The target was 2-dehydro-3-deoxyphosphogluconate aldolase from Bacteria, an enzyme that splits a sugar-acid phosphate into pyruvate and glyceraldehyde 3-phosphate. The chain modelled here may be one domain of it. Target sequence: MTVLARPAVETLAILRQVGVIPVVRSDSAEVAIRVTEVLIEAGLPIAEITLTVPNAIDVIAKLAQRTGAERILIGAGTVIDADGARRAILAGAEFIVSPGVVPDVIEAAKAAGVPVISGALTPTEILAATRAGADLIKVFPVKSLGGASYIRALRGPFPDLPLIPTGGVDLNNVADFIRAGATAVGVGSELVPREVLASGNYQSIAARAERFVTAVAHARRTV

The site combined two helical stretches with two loops. One helix offered D83, R86, R87, L90 and A91, and the other E107, A108, A111 and A112, running into G113 and V114. The chain's start, from M1 to P7, supplied the other loop. It was a surface of small alanines and greasy L4 and L90, edged by charge. Nothing here was tested at the bench: the structures and the verdicts on binding alike were computed.

The binder was a 64-residue miniprotein. Starting sequence: SDEGLTPEERRRKRIKDKILFILLIIYNILRIMINAAGGSELGKKLMEARERVRQILFEVLDMP

Predicted complex (target, then binder):
């Protein structure tokens, strides 16, 4: 029995409420699944599976079949063309993430009623993504342009846009991003490091996940 | 990506992309209708229809 994708408004609400989007990059389908299971157990029920993961579509399909307390919000990342978006959606992805503004990806996600997080770094790219129909903006790679101060600068002309800073987000700076007005943060290697995946030290991922969730919740209470 | 395609292959891909776009819209409309119908007999028939559309999409996309 195929689990129906949540309505877009519900998916967006979960993304906003949790505030942390783990980016799972792995050289192994089995590792990607195991990491996602560890994130669920740690109380972080969101995972962006990058299409660079071997057999990523199968990974998404397996994870999307989980129900009840084990249900997780699965998205596809590094989606660079419409076929990738379509395949991920049909496998059960509930949100789509592109590394830049890719109108065909945005169009496919919108046709399927699935939220799209479009990568965009500059004001021109943000406007392009918004005009194409993106639901959220992944500001990537944000640390290279000043981190939280860059987010604050973008909030001047774009005070209502849901920005998701990604690229260099860590436990030391996540609160700064939230206080700067980020809707959520994308976290890759600082939560799911390749070295930890290679060693099999998944419990360190669980501990990091708990700390990120706590840091976001705390920063929101002190805003 | 259209790179490496002949003009004829590119045209076929554009037609395929339009068909996929329409089928994805239908797939999403069926989801909305199933949610509105709840567990009714109509809802069950809509779920069956949606699975058939999904199977067509799988075939068009060469998914296993």
């Amino acid at each position: 029995m195929t689990v129906l994708a949540r309505p877009a408004v519900e998916t967006l609400a979960i993304l906003r409420q949790v505030g942390v989007i783990p980016v799972v990059r792995s050289d192994s389908a089995e590792v990607a699944i195991r990491v996602t299971e560890v994130l669920i157990e740690a109380g972080l029920p969101i995972a962006e599976i990058t299409l660079t993961v071997p057999n990523a579509i199968d990974v998404i399909a397996k994870l999307a079949q989980r129900t009840g307390a084990e249900r997780i919000l699965i998205g596809a990342g590094t989606v660079i063309d419409a076929d990738g978006a379509r395949r991920a959606i049909l496998a059960g992805a509930e949100f789509i993430v592109s590394p830049g503004v890719v109108p065909d990806v945005i169009e496919a996600a919108k046709a399927a009623g699935v939220p799209v997080i479009s990568g965009a770094l500059t004001p021109t790219e943000i406007l392009a993504a918004t005009r194409a129909g993106a639901d959220l903006i992944k500001v990537f790679p944000v640390k290279s342009l000043g981190g939280a101060s860059y987010i604050r600068a973008l909030r001047g002309p774009f005070p209502d846009l849901p920005l998701i800073p990604t690229g260099g987000v860590d436990l030391n700076n996540v609160a700064d991003f939230i206080r700067a007005g980020a809707t959520a943060v994308g976290v890759g290697s600082e939560l799911v490091p390749r070295e930890v995946l290679a060693s099999g030290n998944y419990q360190s991922i669980a501990a990091r996940a708990e700390r990120f969730v706590t840091a976001v919740a705390h920063a929101r209470r002190t805003v | 990506s259209d790179e490496g395609l002949t003009p004829e292959e590119r045209r076929r891909k554009r037609i395929k992309d339009k068909i996929l776009f329409i089928l994805l819209i239908i797939y999403n409309i069926l989801r909305i209708m199933i949610n509105a119908a709840g567990g009714s007999e109509l809802g069950k028939k809509l779920m069956e229809a949606r699975e058939r559309v999904r199977q067509i999409l799988f075939e068009v996309l060469d998914m296993p």

Its helix 1 did most of the touching. D17 formed a salt bridge with target R86 but also sat near D83, a like charge. L20 and L24 rested on R86, F21 and I25 on A111, Y27 on L90, N28 on A112, R31 on A5, and I34 on L4. From helix 2, R50 reached L4, L57 and F58 covered L90, and L61 lay over R86 and R87. This was the first parent, and each mutant was compared with the parent of its moment.

The first mutant carried N28→A. The predicted effect of this swap on binding was strongly negative, so the parent stayed. N28 sat midway along helix 1, against target A112. Alanine is smaller and loses the polar amide, but the model could not settle on a placement for this mutant, so its new contacts are unknown. The shorter side chain may have left A112 less well covered.

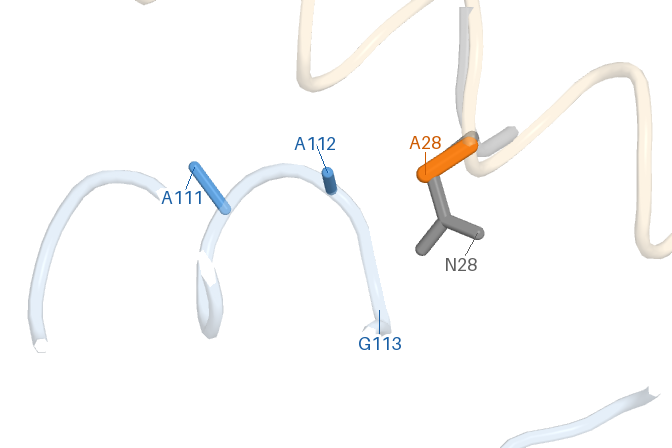
Close-up of N28→A, with the old side chain in gray, the new one in orange and target residues A111, A112 and G113 in blue. In every panel, a dashed line is a polar contact in that particular model; a bond that most other predictions lack is treated as absent in the text.

Next came R31→V. Here's the takeaway: binding was predicted to deteriorate by a wide margin, and the parent was kept. R31 lay one helical turn beyond N28, its long side chain resting on target A5. Valine is short and uncharged, so it probably could not reach as far or offer the same polar group. Again no trustworthy pose emerged to show what replaced the contact.

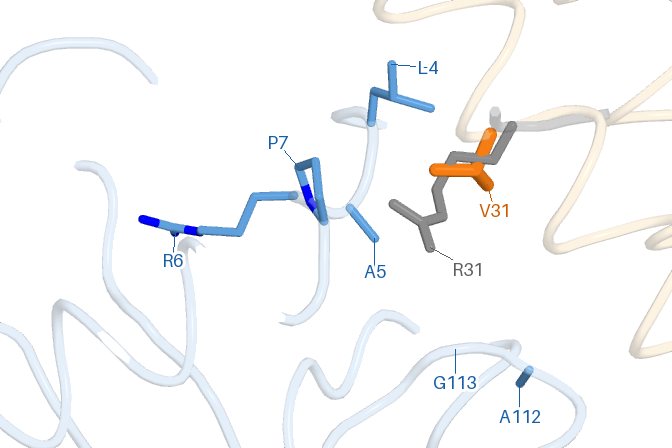
Close-up of R31→V beside target residues L4, A5, R6, P7, A112 and G113.

Let's talk about I34→V/L57→Y. The pair was predicted to hurt binding badly, and the parent did not change. I34, on helix 1, had packed against target L4; L57, on helix 2, against target L90. The first swap trimmed a greasy side chain slightly, while the second brought in a bulkier ring with a hydroxyl. A poor fit of that ring at L90 is one possible reason, but the model gave no reliable pose and the two swaps were not separated.

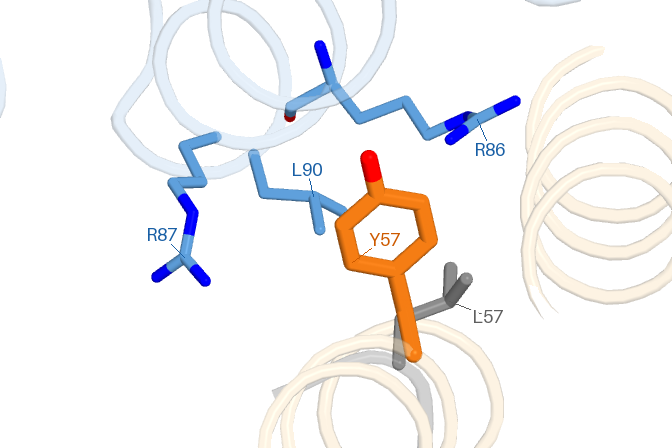
Close-up of L57→Y, laid onto the earlier design's pose, near target residues R86, R87 and L90.

The R50→H change was predicted to help binding, and this mutant became the parent. Residue 50 sat on helix 2, facing target L4. Both side chains packed there, but histidine is smaller and usually carries less charge than arginine, which may suit a greasy neighbour better. Other contacts appeared as well: L24 reached A111, the R31 side chain hydrogen-bonded to the backbone of A112, and E51 hydrogen-bonded to T2.

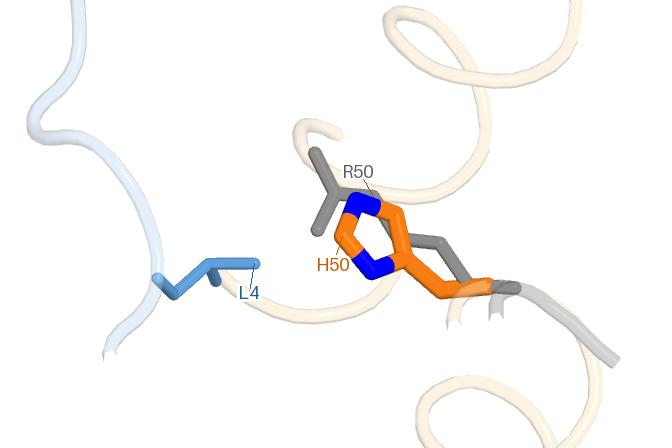
Close-up of R50→H against target residue L4.

On that parent, D17→E was tried. Its predicted effect on binding was neutral, so the parent was retained. Residue 17 lay near the start of the interface on helix 1. Glutamate has the same charge as aspartate on a side chain one carbon longer, and it kept the salt bridge with target R86. The close approach to D83 no longer appeared, yet no gain followed. Keeping the same charge and the same partner probably explains why so little changed.

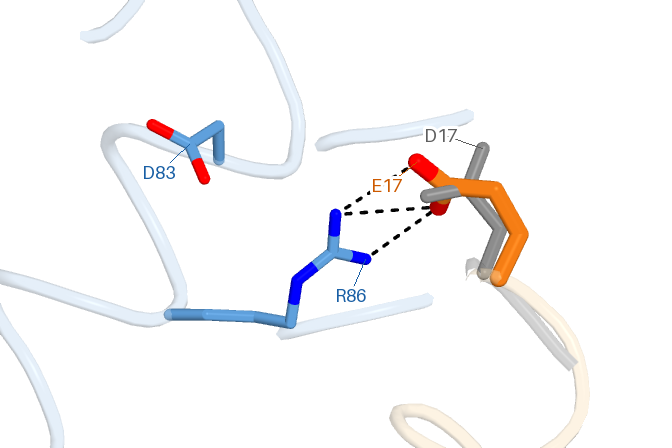
Close-up of D17→E near target residues D83 and R86.

The next mutant joined L20→V to a second attempt at L57→Y. The takeaway for the pair: binding was predicted to deteriorate greatly, and the parent stood. This time there was a pose to read. Y57 still covered target L90 and added a hydrogen bond to R86, so the tyrosine was not short of contacts. V20, however, had little left of L20's packing on R86, and D17 lost its salt bridge with that same arginine. The shorter valine may have weakened the grip on R86, though the pair cannot be split into separate effects.

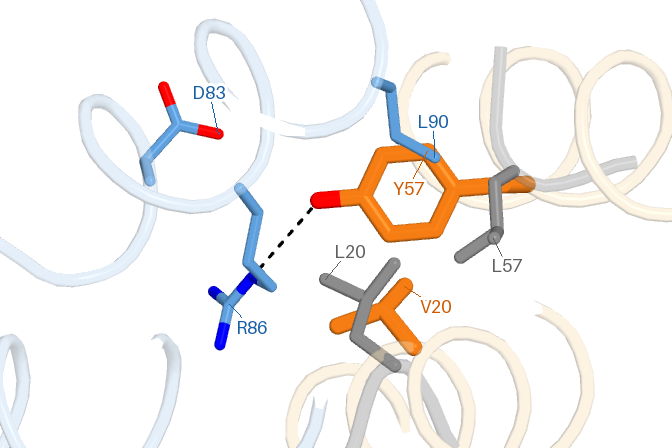
Close-up of L20→V and L57→Y around target residues D83, R86 and L90.

Let's talk about E51→P/L57→E. Together they were predicted to hurt binding severely, leaving the parent in place. Both positions were on helix 2, where E51 had hydrogen-bonded to target T2 and L57 had packed on L90. Proline tends to disrupt a helix, and glutamate puts a charge where a greasy side chain had met a greasy partner. Either could plausibly do the damage; without a dependable pose, or the single swaps, the blame cannot be divided.

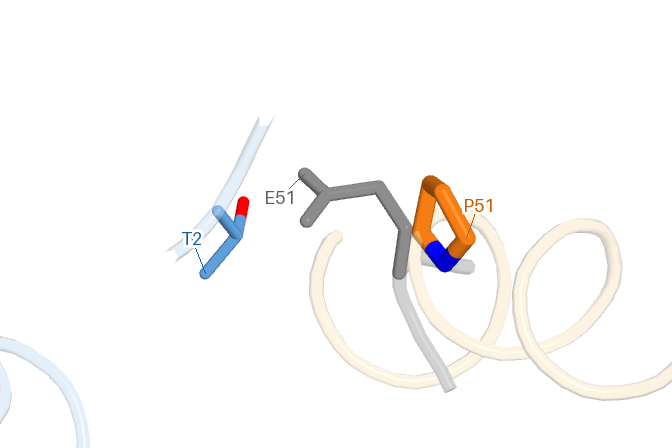
Close-up of E51→P, laid onto the earlier design's pose, near target residue T2.

The N35→H change was predicted to help binding, and the mutant became the new parent. Residue 35 was near the end of helix 1, beside the target's first loop. The asparagine had made only slight contact with L4 and P7. Histidine packed on both, and its side chain hydrogen-bonded to the backbone of A5. The larger ring, able to pack and to hydrogen-bond, probably made better use of this loop, even though E51 lost its hydrogen bond to T2.

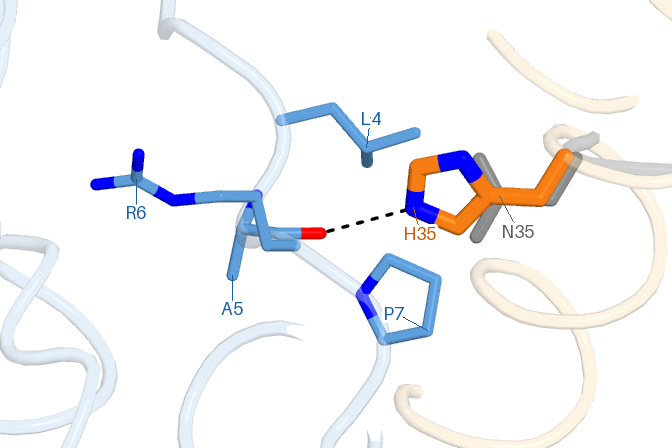
Close-up of N35→H beside target residues L4, A5, R6 and P7.

L20→M followed. The predicted effect on binding was negative, though not among the most severe, and the parent remained. Position 20 was on helix 1, over target R86. Methionine is similar in size to leucine but more flexible, and it still packed on R86. E51 even regained its hydrogen bond to T2. The listed contacts therefore do not explain the loss.

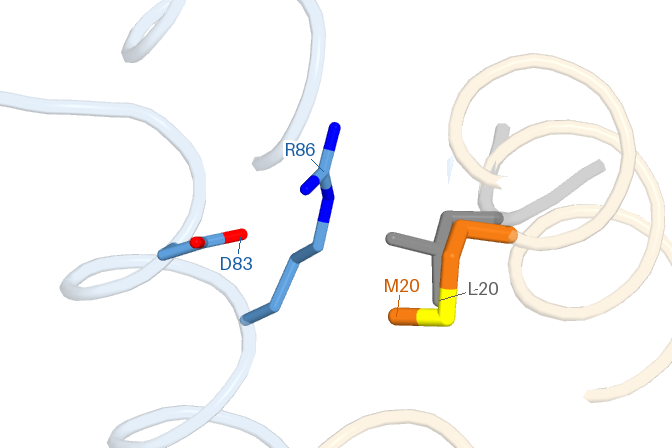
Close-up of L20→M near target residues D83 and R86.

The next mutant paired D17→N with N28→A, both on helix 1. The takeaway here: binding was predicted to improve, and the pair was carried into the parent. N17 gave up the salt bridge with target R86 but hydrogen-bonded to it instead, and it no longer set a negative charge beside D83. Easing that repulsion may have helped. A28 still packed on A112. L24 now reached A108, R54 packed on L90 and L61 on D83, while R31 lost its hydrogen bonds to the backbone of A5 and R6. N28→A alone had fared very badly on the starting design, so neither its better showing here nor the pair's gain can be assigned to one swap.

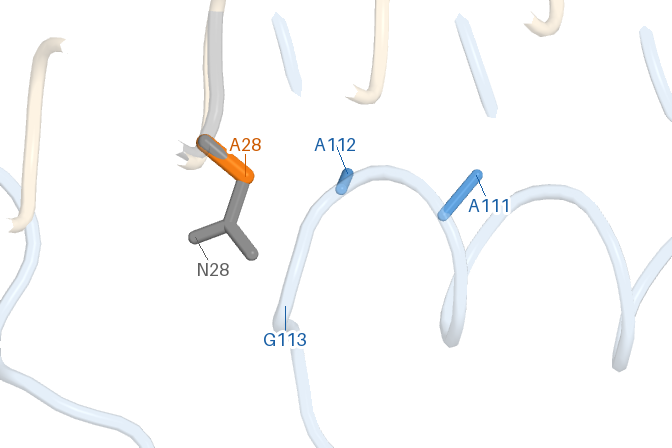
Close-up of N28→A near target residues A111, A112 and G113.

Let's talk about L61→M. It was not predicted to change binding appreciably, so the parent held. L61 sat near the end of helix 2, packing on target D83, R86 and R87, with its own backbone hydrogen-bonded to R87. M61 still packed on both arginines, but the contact with D83 and the backbone hydrogen bond were gone, as was N17's hydrogen bond to R86. M47 picked up T2. Keeping a greasy side chain over the arginines may have been enough to hold the level.

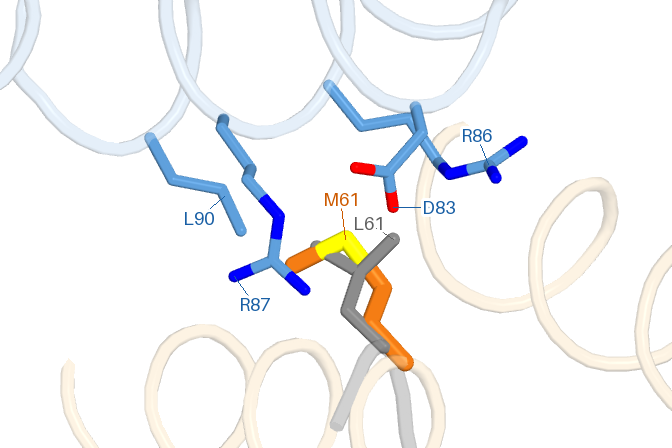
Close-up of L61→M around target residues D83, R86, R87 and L90.

The Y27→N change was predicted to hurt binding heavily, and the parent was unchanged. Y27 was on helix 1, its aromatic ring packed on target L90. Asparagine is smaller, polar and has no ring, so it likely gave L90 much less greasy cover. The model could not place this mutant with confidence, so the contacts that replaced it are unknown.

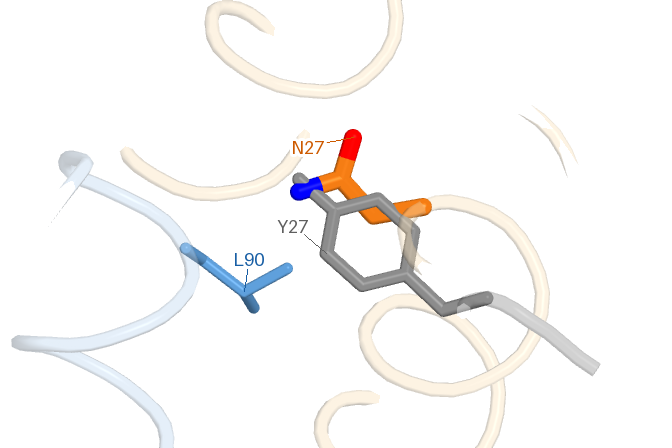
Close-up of Y27→N beside target residue L90.

R31→Y returned to an earlier position. The predicted effect on binding was strongly negative, and the parent stayed. In this parent, R31 packed on target L4 and A5, and its side chain hydrogen-bonded to the backbone of A112 and G113. Y31 packed on L4, A5 and P7 and hydrogen-bonded to the backbone of A5 and R6. It had partners, then, but different ones: the link to A112 and G113 was gone, and H35 lost its hydrogen bond to A5. An uncharged ring probably could not do the arginine's job of reaching that second loop.

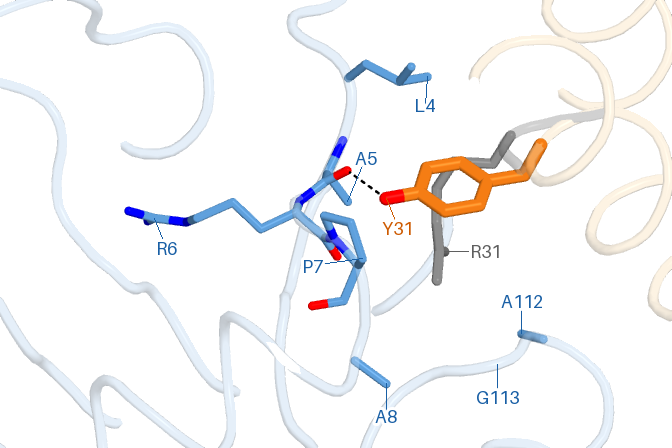
Close-up of R31→Y near target residues L4, A5, R6, P7, A8, A112 and G113.

L24→I was a subtler swap. The takeaway: binding was predicted to hold steady, and the parent was kept. L24, in the middle of helix 1, packed on target R86, A108, A111 and A112. I24 kept only A111 and A112, and N17 lost its hydrogen bond to R86. Isoleucine has the same size and greasiness as leucine, which may be why the alanine patch tolerated it.

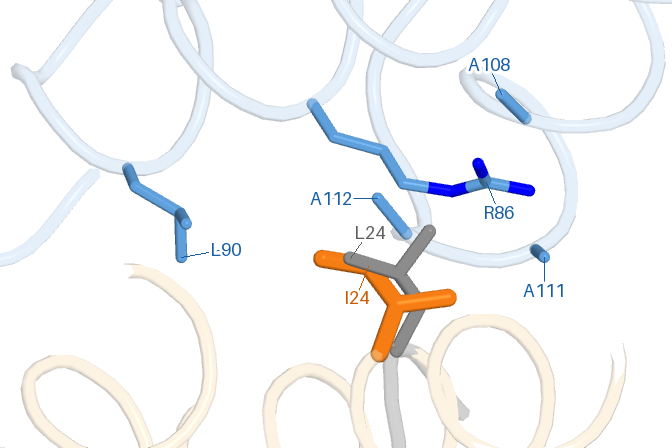
Close-up of L24→I against target residues R86, L90, A108, A111 and A112.

Let's talk about Y27→W/A28→D. The pair was predicted to hurt binding, by a moderate rather than drastic amount, and the parent stood. W27 still covered L90 and added I89. D28 still touched A112, and R31 gained hydrogen bonds to the backbone of A5 and R6. Against that, L24 lost A108, R54 lost L90 and L61 lost D83. A charged aspartate beside an alanine is a plausible weak point, but the tryptophan was never tried without it.

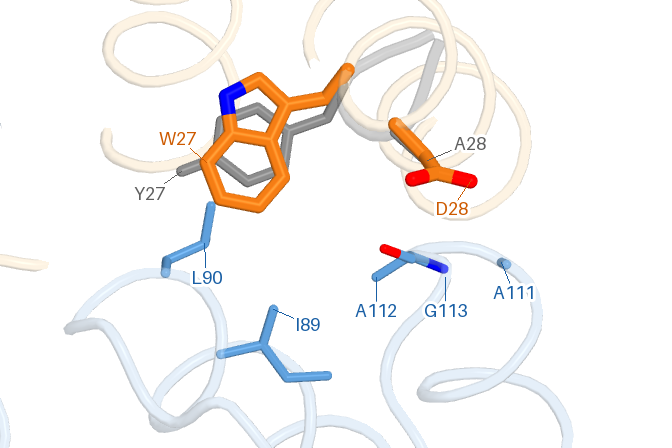
Close-up of Y27→W and A28→D around target residues I89, L90, A111, A112 and G113.

The overall best was therefore the parent that carried R50→H, N35→H, D17→N and N28→A, predicted to bind far better than the starting design. Final sequence: SDEGLTPEERRRKRIKNKILFILLIIYAILRIMIHAAGGSELGKKLMEAHERVRQILFEVLDMP

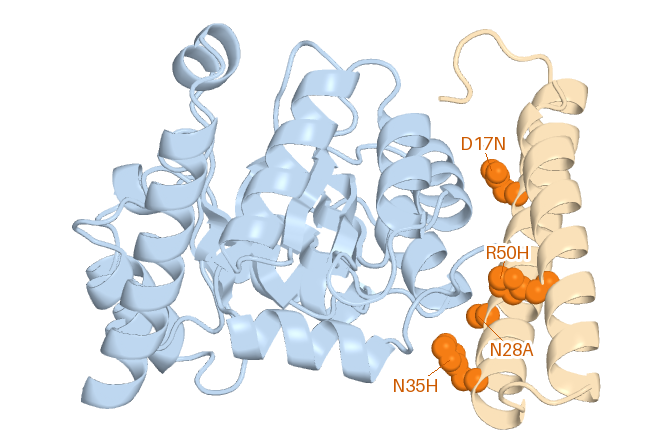
The whole modelled complex, with the target in pale blue, the binder in pale orange and the side chains that differ from the start as orange spheres.

What does this target want from a binder? The predictions favor a greasy helix face over the alanines, with leucine or isoleucine at 24 and the original F21 and I25, which were never varied. Around target L90 they favor tyrosine at 27 and leucine at 57. Asparagine at 27 was costly, and every mutant with tyrosine or glutamate at 57 did badly, though always alongside another swap. Over R86, leucine at 20 was preferred to methionine, while 61 accepted either.

Toward the loops, the predictions favor arginine at 31, where both valine and tyrosine failed heavily, and histidine at 35, which can pack on L4 and P7 while hydrogen-bonding to A5. Histidine at 50 was also favored over arginine, although it is not among the contacts of the final model. At 17, aspartate and glutamate scored alike; asparagine belongs to the best design, but its own share is unknown. Alanine at 28 depended on its setting, failing in the starting design and succeeding later beside N17.

What to avoid, on these predictions, is losing the ring at 27 or the arginine at 31. Charge against L90 or A112, and proline in helix 2, also look risky, though each was seen only in combination. Contacts alone are an imperfect guide, too: M20 and Y31 both kept plenty of theirs and were still predicted to bind less well.